# Shaping a nanobody against a DUF4259 protein

## The starting interface

The starting design is a 118-residue nanobody that sits against a largely helical surface of its target, a DUF4259 domain-containing protein from Rubritalea. All structures and binding effects here are computed, not measured.

Starting nanobody: QWQLVESGGGLVQAGGSLRLSCTASGFTVSDADNGWYRQTAGNEREWVAFILVEGLAIYADSVKGRFTISRDNAKNTVYLQMNSLKPEDTAVYYCAAIQPGRDGEWHWGQGTPVTVSS

Target: MAAWGTKTFEEDTANDWIQELIDSEDAREFLSESLSIDPGYIEADQAAIVLAASETLIALLDEPRIGVPGELVDWVGDNECDDVSDLPEVALPALAKVLGKESELREIWSDSEDFDGWLENIESMREVITQMAQL

Predicted starting complex, target first:
């Protein structure tokens, strides 16, 4: 995994995912599929996609967080908030899996001195998404 | 030292109800995200419901409106009230818990079978 920081878009998989979202024919369905995780162990690339989709939900339903790339911010500004208000409830179990020990991405970061930063990024994301799910 | 023990499963006719219980020892349920997963033979476990440490309850689309997850902190127990049961709900139901933060450990019960007859 090629990463240069602990924030969601400070690694290659999440940045590549932005182009796939922008090129998608149905952004809602693309987001929904991005948040659909396989049961059991989650691989690092899928976990990174879950995080990217979750950040995008926050950007669409609230406002982009610090570190969201300008290309994604522009895309969000050009798109009305479609009927994605149900997707926070989909994101929350996916985020729980990314945070758990059945997660390759967590395993990678848990050996790093940056583990607390990685956890804080995702835990803060979860807090925002939890509030959005209560609407 | 964490243990989760499920109970309340059984055989029920379609349209009926069951309440599953999950009693924890070695940790306090209100300090964890708690959930229910289910598994049919030959398949991987499928998420059913969560109740987050913050108290928010969330559900898979297939059970929304029929199932209710709740927590009784005095009994250190999480419940899944299952109403309007369908044959498709037939599975082994597993209680799960994960504490947020650096622990990250998933804890699973041994499962309680539920059979919904048509």
């Amino acid at each position: 995994m090629a990463a240069w920081g602990t924030k969601t878009f400070e690694e290659d998989t999440a940045n590549d995912w932005i182009q796939e979202l922008i090129d998608s024919e149905d952004a809602r369905e693309f987001l929904s599929e991005s948040l659909s995780i396989d049961p059991g162990y989650i691989e690092a690339d899928q976990a990174a996609i879950v995080l990217a989709a979750s950040e995008t939900l926050i950007a669409l339903l609230d406002e982009p967080r610090i570190g969201v790339p300008g290309e994604l911010v522009d895309w969000v500004g050009d798109n009305e908030c479609d009927d994605v208000s149900d997707l926070p409830e989909v994101a929350l179990p996916a985020l729980a899996k990314v945070l758990g020990k059945e997660s390759e991405l967590r395993e990678i970061w848990s050996d790093s001195e940056d583990f607390d930063g990685w956890l804080e990024n995702i835990e803060s994301m979860r807090e925002v998404i939890t509030q959005m799910a209560q609407l | 030292q964490w243990q989760l023990v499920e109970s309340g499963g059984g055989l029920v006719q379609a349209g009926g109800s069951l309440r599953l219980s999950c009693t924890a020892s070695g940790f306090t349920v209100s300090d964890a995200d708690n959930g229910w997963y289910r598994q049919t033979a030959g398949n991987e476990r499928e998420w059913v419901a969560f109740i987050l440490v913050e108290g928010l309850a969330i559900y898979a689309d297939s059970v929304k409106g029929r199932f209710t997850i709740s927590r009784d902190n005095a009994k250190n127990t999480v419940y899944l009230q299952m109403n309007s049961l369908k044959p498709e709900d037939t599975a082994v139901y597993y209680c799960a818990a994960i504490q947020p933060g650096r622990d990250g450990e998933w804890h699973w019960g041994q499962g309680t079978p539920v059979t919904v007859s048509s």

Numbering runs sequentially along each chain, without an antibody scheme. The binder's CDR3 loop spans the target from Ala96 to Glu123, while CDR2 lies against target residues including Leu92, Pro93 and Thr130. Binder Asp33 and Glu54 form salt bridges with target Arg126, and the framework adds further contacts. Each round mutates the binder's best version so far, called the baseline.

## The CDR3 and CDR2 loops

Problem: Does phenylalanine in place of Trp106, in CDR3, weaken or strengthen the binder's grip?

Solution: It weakens the predicted grip. Tryptophan lies against target Ala96, Lys97, Gly100 and Glu102, whereas the variant cannot be placed reliably. A smaller ring with no polar group may suit this partly polar patch less well.

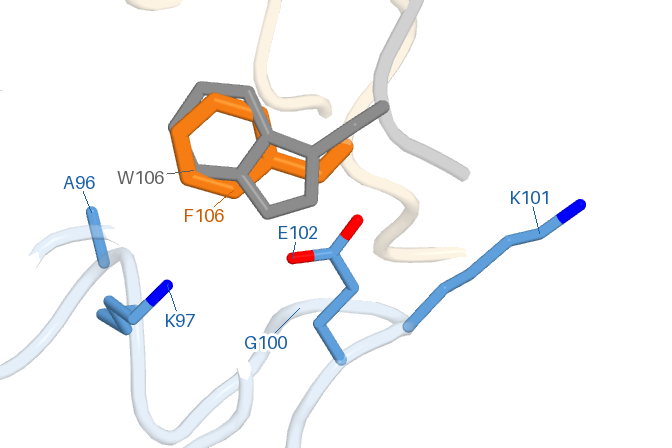
Phenylalanine (orange) in place of Trp106 (gray), with target Ala96, Lys97 and Glu102 (blue). Throughout, dashed lines are the polar contacts of just the one model drawn; the discussion ignores those that don't recur across predictions.

Problem: Is histidine in place of Ile58, in CDR2, an upgrade for binding?

Solution: No, it is a large predicted downgrade. Isoleucine rests on target Glu89 and Leu92; with histidine, no dependable binding arrangement emerges. A polar ring may fit poorly here.

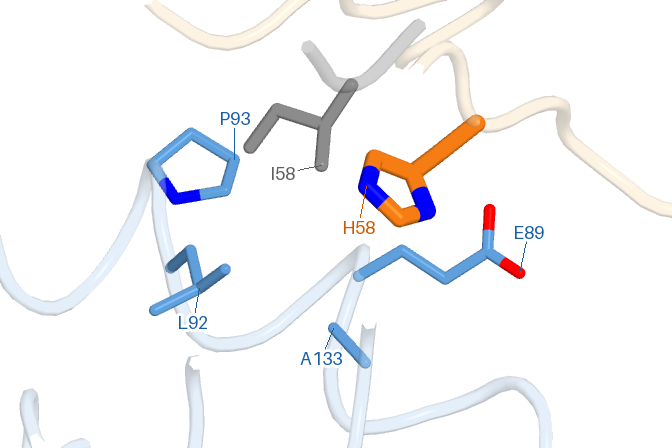
Histidine in place of Ile58, with target Glu89 and Leu92.

Problem: Would a variant with proline in place of Glu54, in CDR2, outcompete the baseline?

Solution: No, it is expected to lose. Proline cannot make glutamate's salt bridge to target Arg126 and may also distort the loop, though the variant's placement is too uncertain to tell.

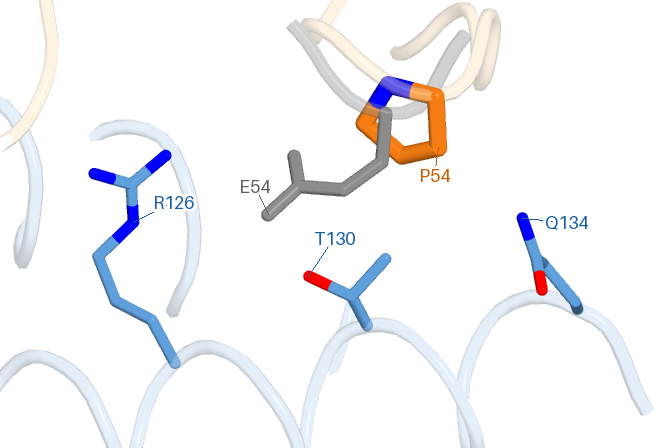
Proline in place of Glu54, with target Arg126, Thr130 and Gln134.

Problem: Does valine in place of Ile58 loosen or tighten the grip?

Solution: It tightens the predicted grip, and Val58 joins the baseline. Valine keeps the contact with target Glu89 and gives up Leu92. The smaller branched side chain may seat more easily, but the contacts alone do not explain the gain.

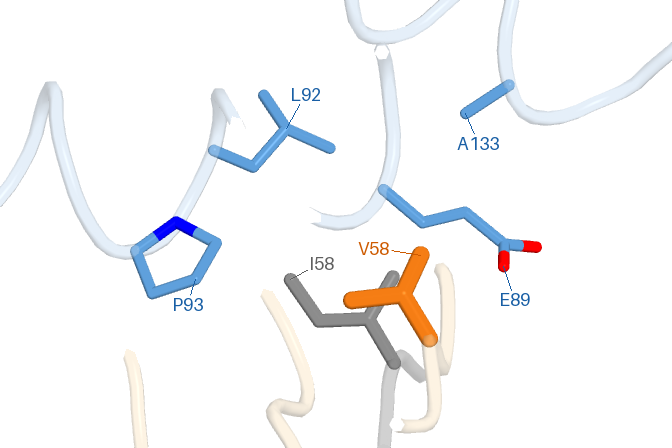
Valine in place of Ile58, with target Glu89 and Leu92.

Problem: Is tyrosine in place of Gly101, in CDR3, an upgrade?

Solution: No, it is a computed downgrade. Glycine's backbone hydrogen bonds to target Arg106 and Glu123 give way to packing against Leu99 and Glu123. Binder Pro100 gains contacts with target Leu99 and Arg106, but binder Arg102 loses target Phe115 and Asp116. The ring seems to fit at the loop's expense.

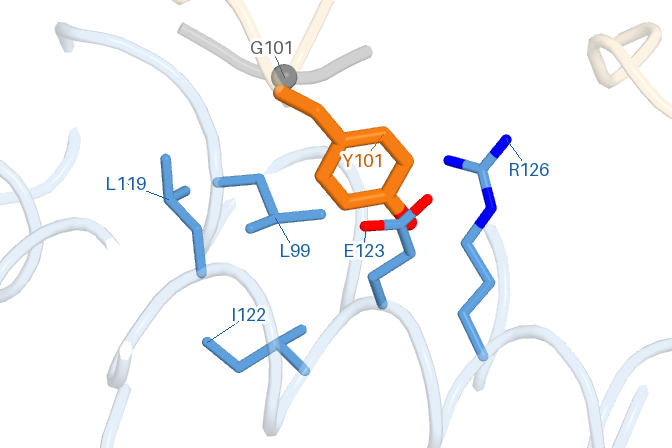
Tyrosine in place of Gly101, with target Leu99 and Glu123.

## CDR2 against the target's helices

Problem: Would glutamate in place of Val58 let the binder outcompete the baseline?

Solution: No, it is predicted to lose badly. Valine touches target Glu89, so glutamate probably brings like charges together, although there is no reliable structure to confirm it.

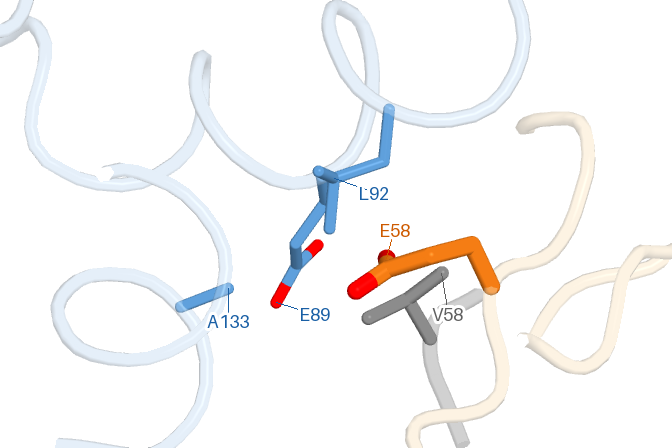
Glutamate in place of Val58, with target Glu89 and Leu92.

Problem: Does isoleucine in place of Leu56 weaken or strengthen the hold?

Solution: It weakens the modelled hold. Both side chains meet target Thr130 and Gln134, so the contacts leave the difference unexplained.

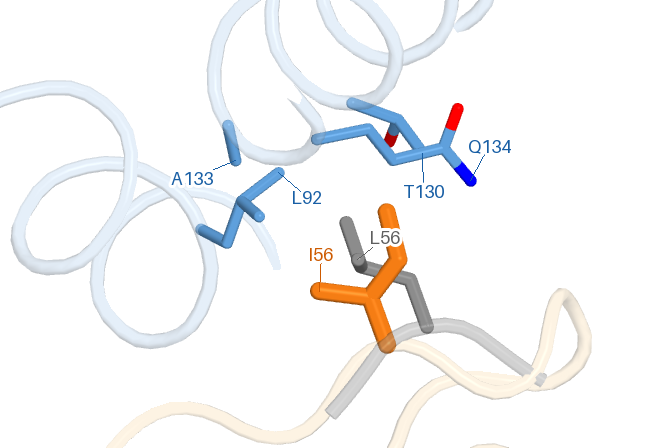
Isoleucine in place of Leu56, with target Thr130 and Gln134.

Problem: Is tryptophan in place of Leu52 a step up for binding?

Solution: No, it is a long step down in predicted binding. In the baseline, leucine nestles against target Leu92 and Thr130. The variant finds no convincing fit, perhaps because the double ring needs too much room.

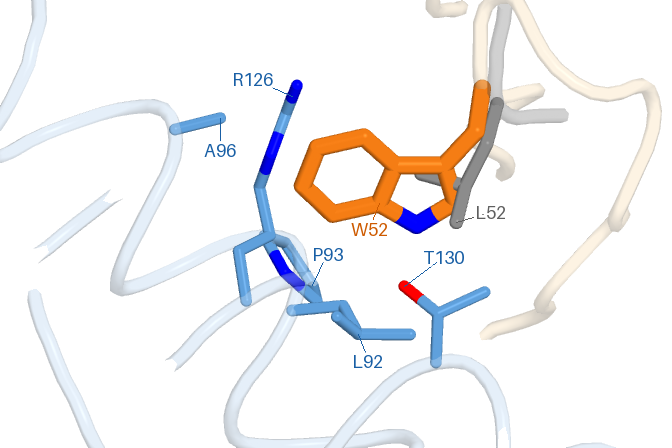
Tryptophan in place of Leu52, with target Leu92 and Thr130.

## Along CDR3

Problem: Would a variant with threonine in place of Gly104 outcompete the baseline?

Solution: Plausibly not; they are predicted to be evenly matched, so glycine stays. Threonine keeps the backbone hydrogen bond to target Lys101 and adds bonds to target Arg106 and the Leu99 backbone. Losses elsewhere, including binder Glu105's salt bridge to target Lys101, may cancel the benefit.

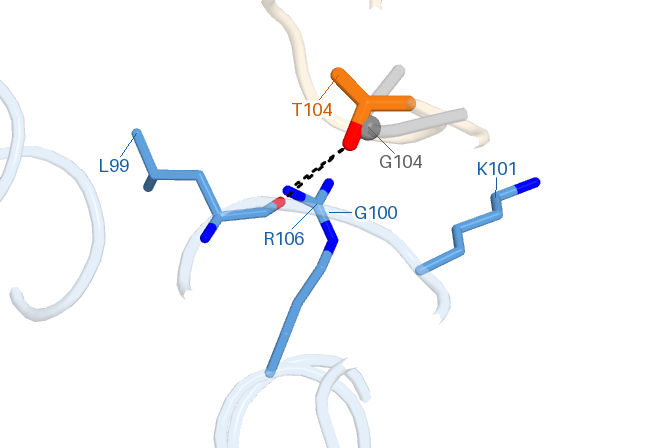
Threonine in place of Gly104, with target Leu99, Lys101 and Arg106.

Problem: Does leucine in place of Arg102 loosen or tighten the grip?

Solution: It loosens the computed grip. The backbone still bonds to target Arg106, but the salt bridge to target Asp116 and the packing against Phe115 disappear. Arginine's reach and charge probably both matter.

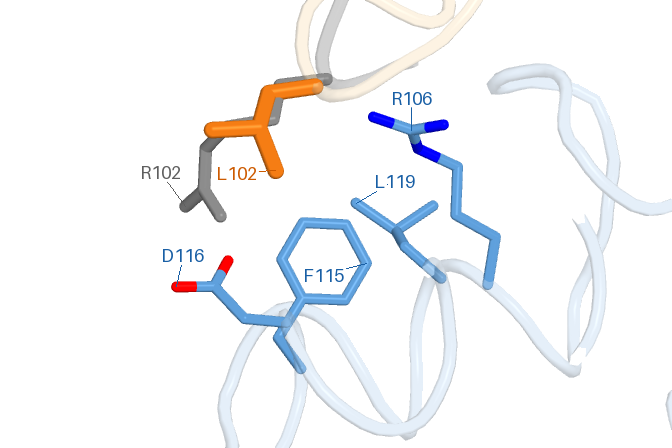
Leucine in place of Arg102, with target Arg106, Phe115 and Asp116.

Problem: Is tyrosine in place of Trp106 an upgrade?

Solution: No, it is a predicted sideways move, and tryptophan stays. Tyrosine keeps target Lys97, trades Ala96 for Glu102, and hydrogen bonds to the backbone of target Pro39. Its hydroxyl may compensate for the smaller ring, as phenylalanine in the first round cannot.

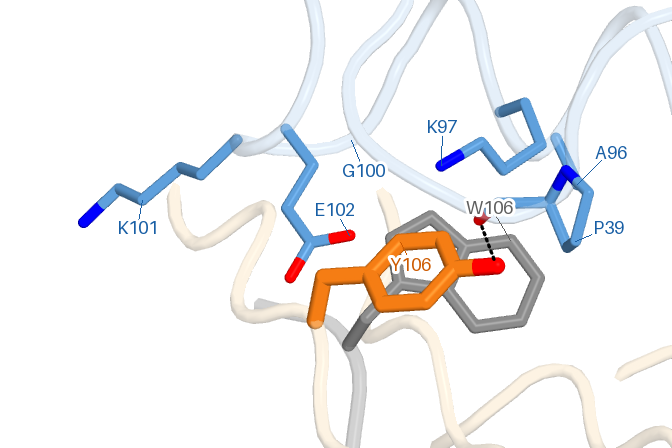
Tyrosine in place of Trp106, with target Pro39, Lys97 and Glu102.

Problem: Would leucine in place of Pro100 let the binder outcompete the baseline?

Solution: Yes, by a wide predicted margin, and Leu100 is carried forward. Proline only grazes target Arg126, whereas leucine presses against it, as binder Leu52 now does too. Although arginine is charged, its long hydrocarbon stem offers a nonpolar surface, which may explain the gain.

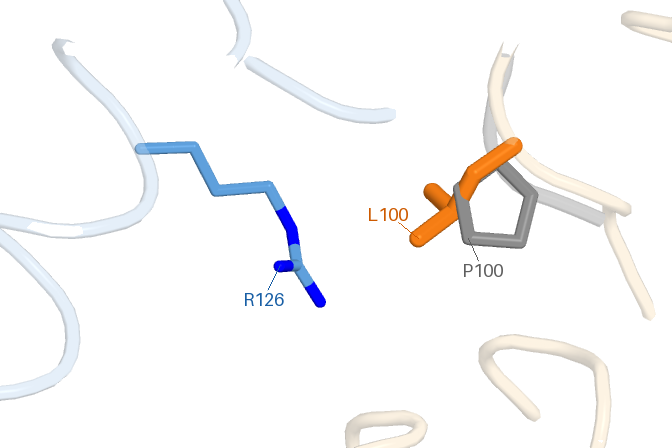
Leucine in place of Pro100, with target Arg126.

Problem: Does glutamine in place of Leu100 weaken or strengthen the hold?

Solution: It greatly weakens the predicted hold. Glutamine merely brushes target Arg126, and binder Leu52 loses that contact. Since glutamine is close to leucine in size, nonpolar character and shape seem to be what count.

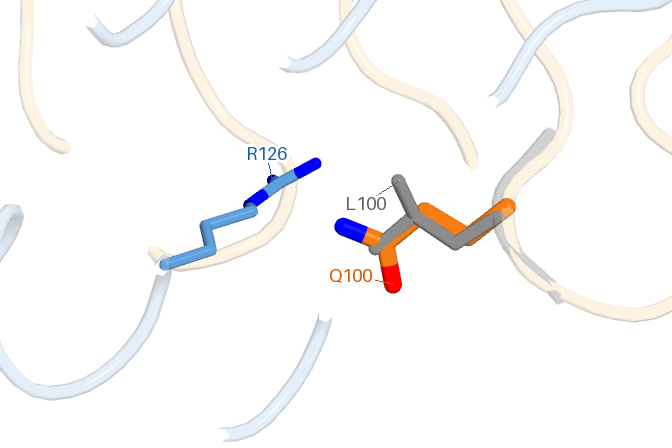
Glutamine in place of Leu100, with target Arg126.

## CDR1 and CDR2

Problem: Is methionine in place of Ala32, in CDR1, an upgrade?

Solution: Yes, it is a predicted upgrade, and Met32 enters the baseline. Neither residue touches the target consistently. Binder Trp108 gains a hydrogen bond to target Glu102, so the effect may be indirect, but its cause is unclear.

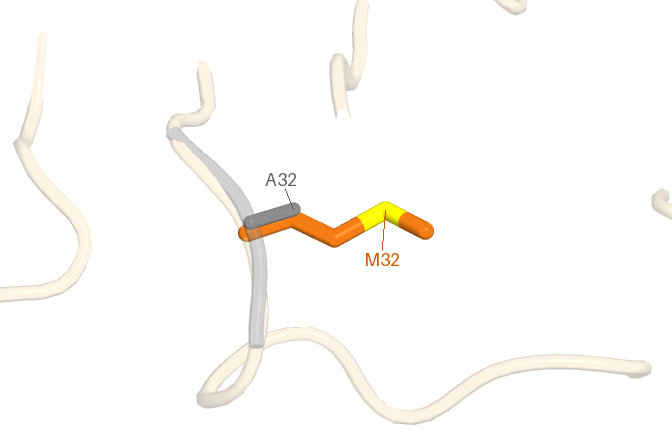
Methionine in place of Ala32, with no target residue near enough to draw.

Problem: Would a variant with valine in place of Phe50, in CDR2, outcompete the baseline?

Solution: No, it is expected to lose heavily. Phenylalanine covers target Pro93 and Ala96, while valine makes no lasting contact, and binder Leu52 loses target Leu92 and Arg126. The ring probably both fills space and supports its neighbour.

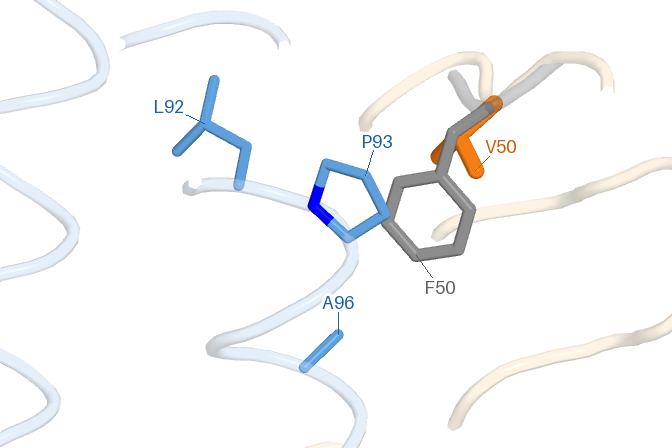
Valine in place of Phe50, with target Leu92, Pro93 and Ala96.

Problem: Does arginine in place of Leu56 loosen or tighten the grip?

Solution: It sharply loosens the modelled grip. Arginine keeps leucine's contact with target Gln134 and adds a hydrogen bond to the Ala133 backbone. However, binder Leu52 loses target Arg126, and binder Asp103 loses its bond to target Lys101. Together with the isoleucine round, this suggests that leucine's particular shape matters.

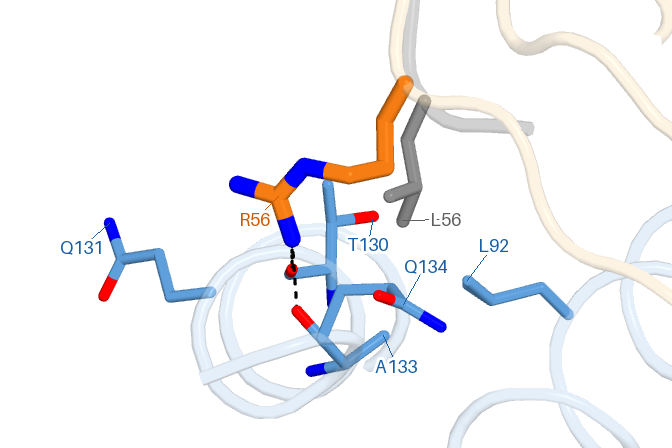
Arginine in place of Leu56, with target Ala133 and Gln134.

## The whole interface

The best design carries methionine in place of Ala32, valine in place of Ile58 and leucine in place of Pro100. It is predicted to bind far better than the start, with a confidently modelled interface.

Final nanobody: QWQLVESGGGLVQAGGSLRLSCTASGFTVSDMDNGWYRQTAGNEREWVAFILVEGLAVYADSVKGRFTISRDNAKNTVYLQMNSLKPEDTAVYYCAAIQLGRDGEWHWGQGTPVTVSS

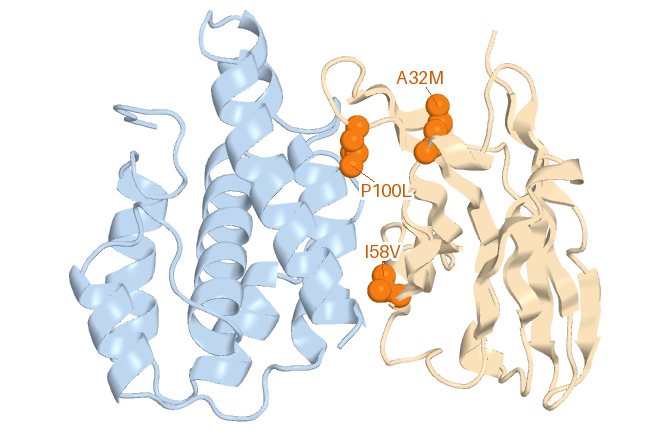
The final complex, with the target pale blue, the binder pale orange and the mutated side chains as orange spheres.

What does this target want? The predictions favor well-fitted nonpolar side chains against its helices: binder Phe50 over target Pro93 and Ala96, binder Leu52 and Leu100 against target Arg126, leucine at binder position 56 and a compact valine at 58. They also favor methionine at 32, without a direct contact to explain it.

Around that packing, they favor pairing binder Glu54 with target Arg126, and binder Arg102 with target Asp116. In the binder's CDR3, glycine suits position 101, glycine or threonine serves at 104, and tryptophan or tyrosine at 106.

They argue against bulky rings at binder positions 52 and 101, polar or charged replacements at 56, 58 and 100, and shrinking Phe50. Even isoleucine at 56 or phenylalanine at 106 carries a predicted cost.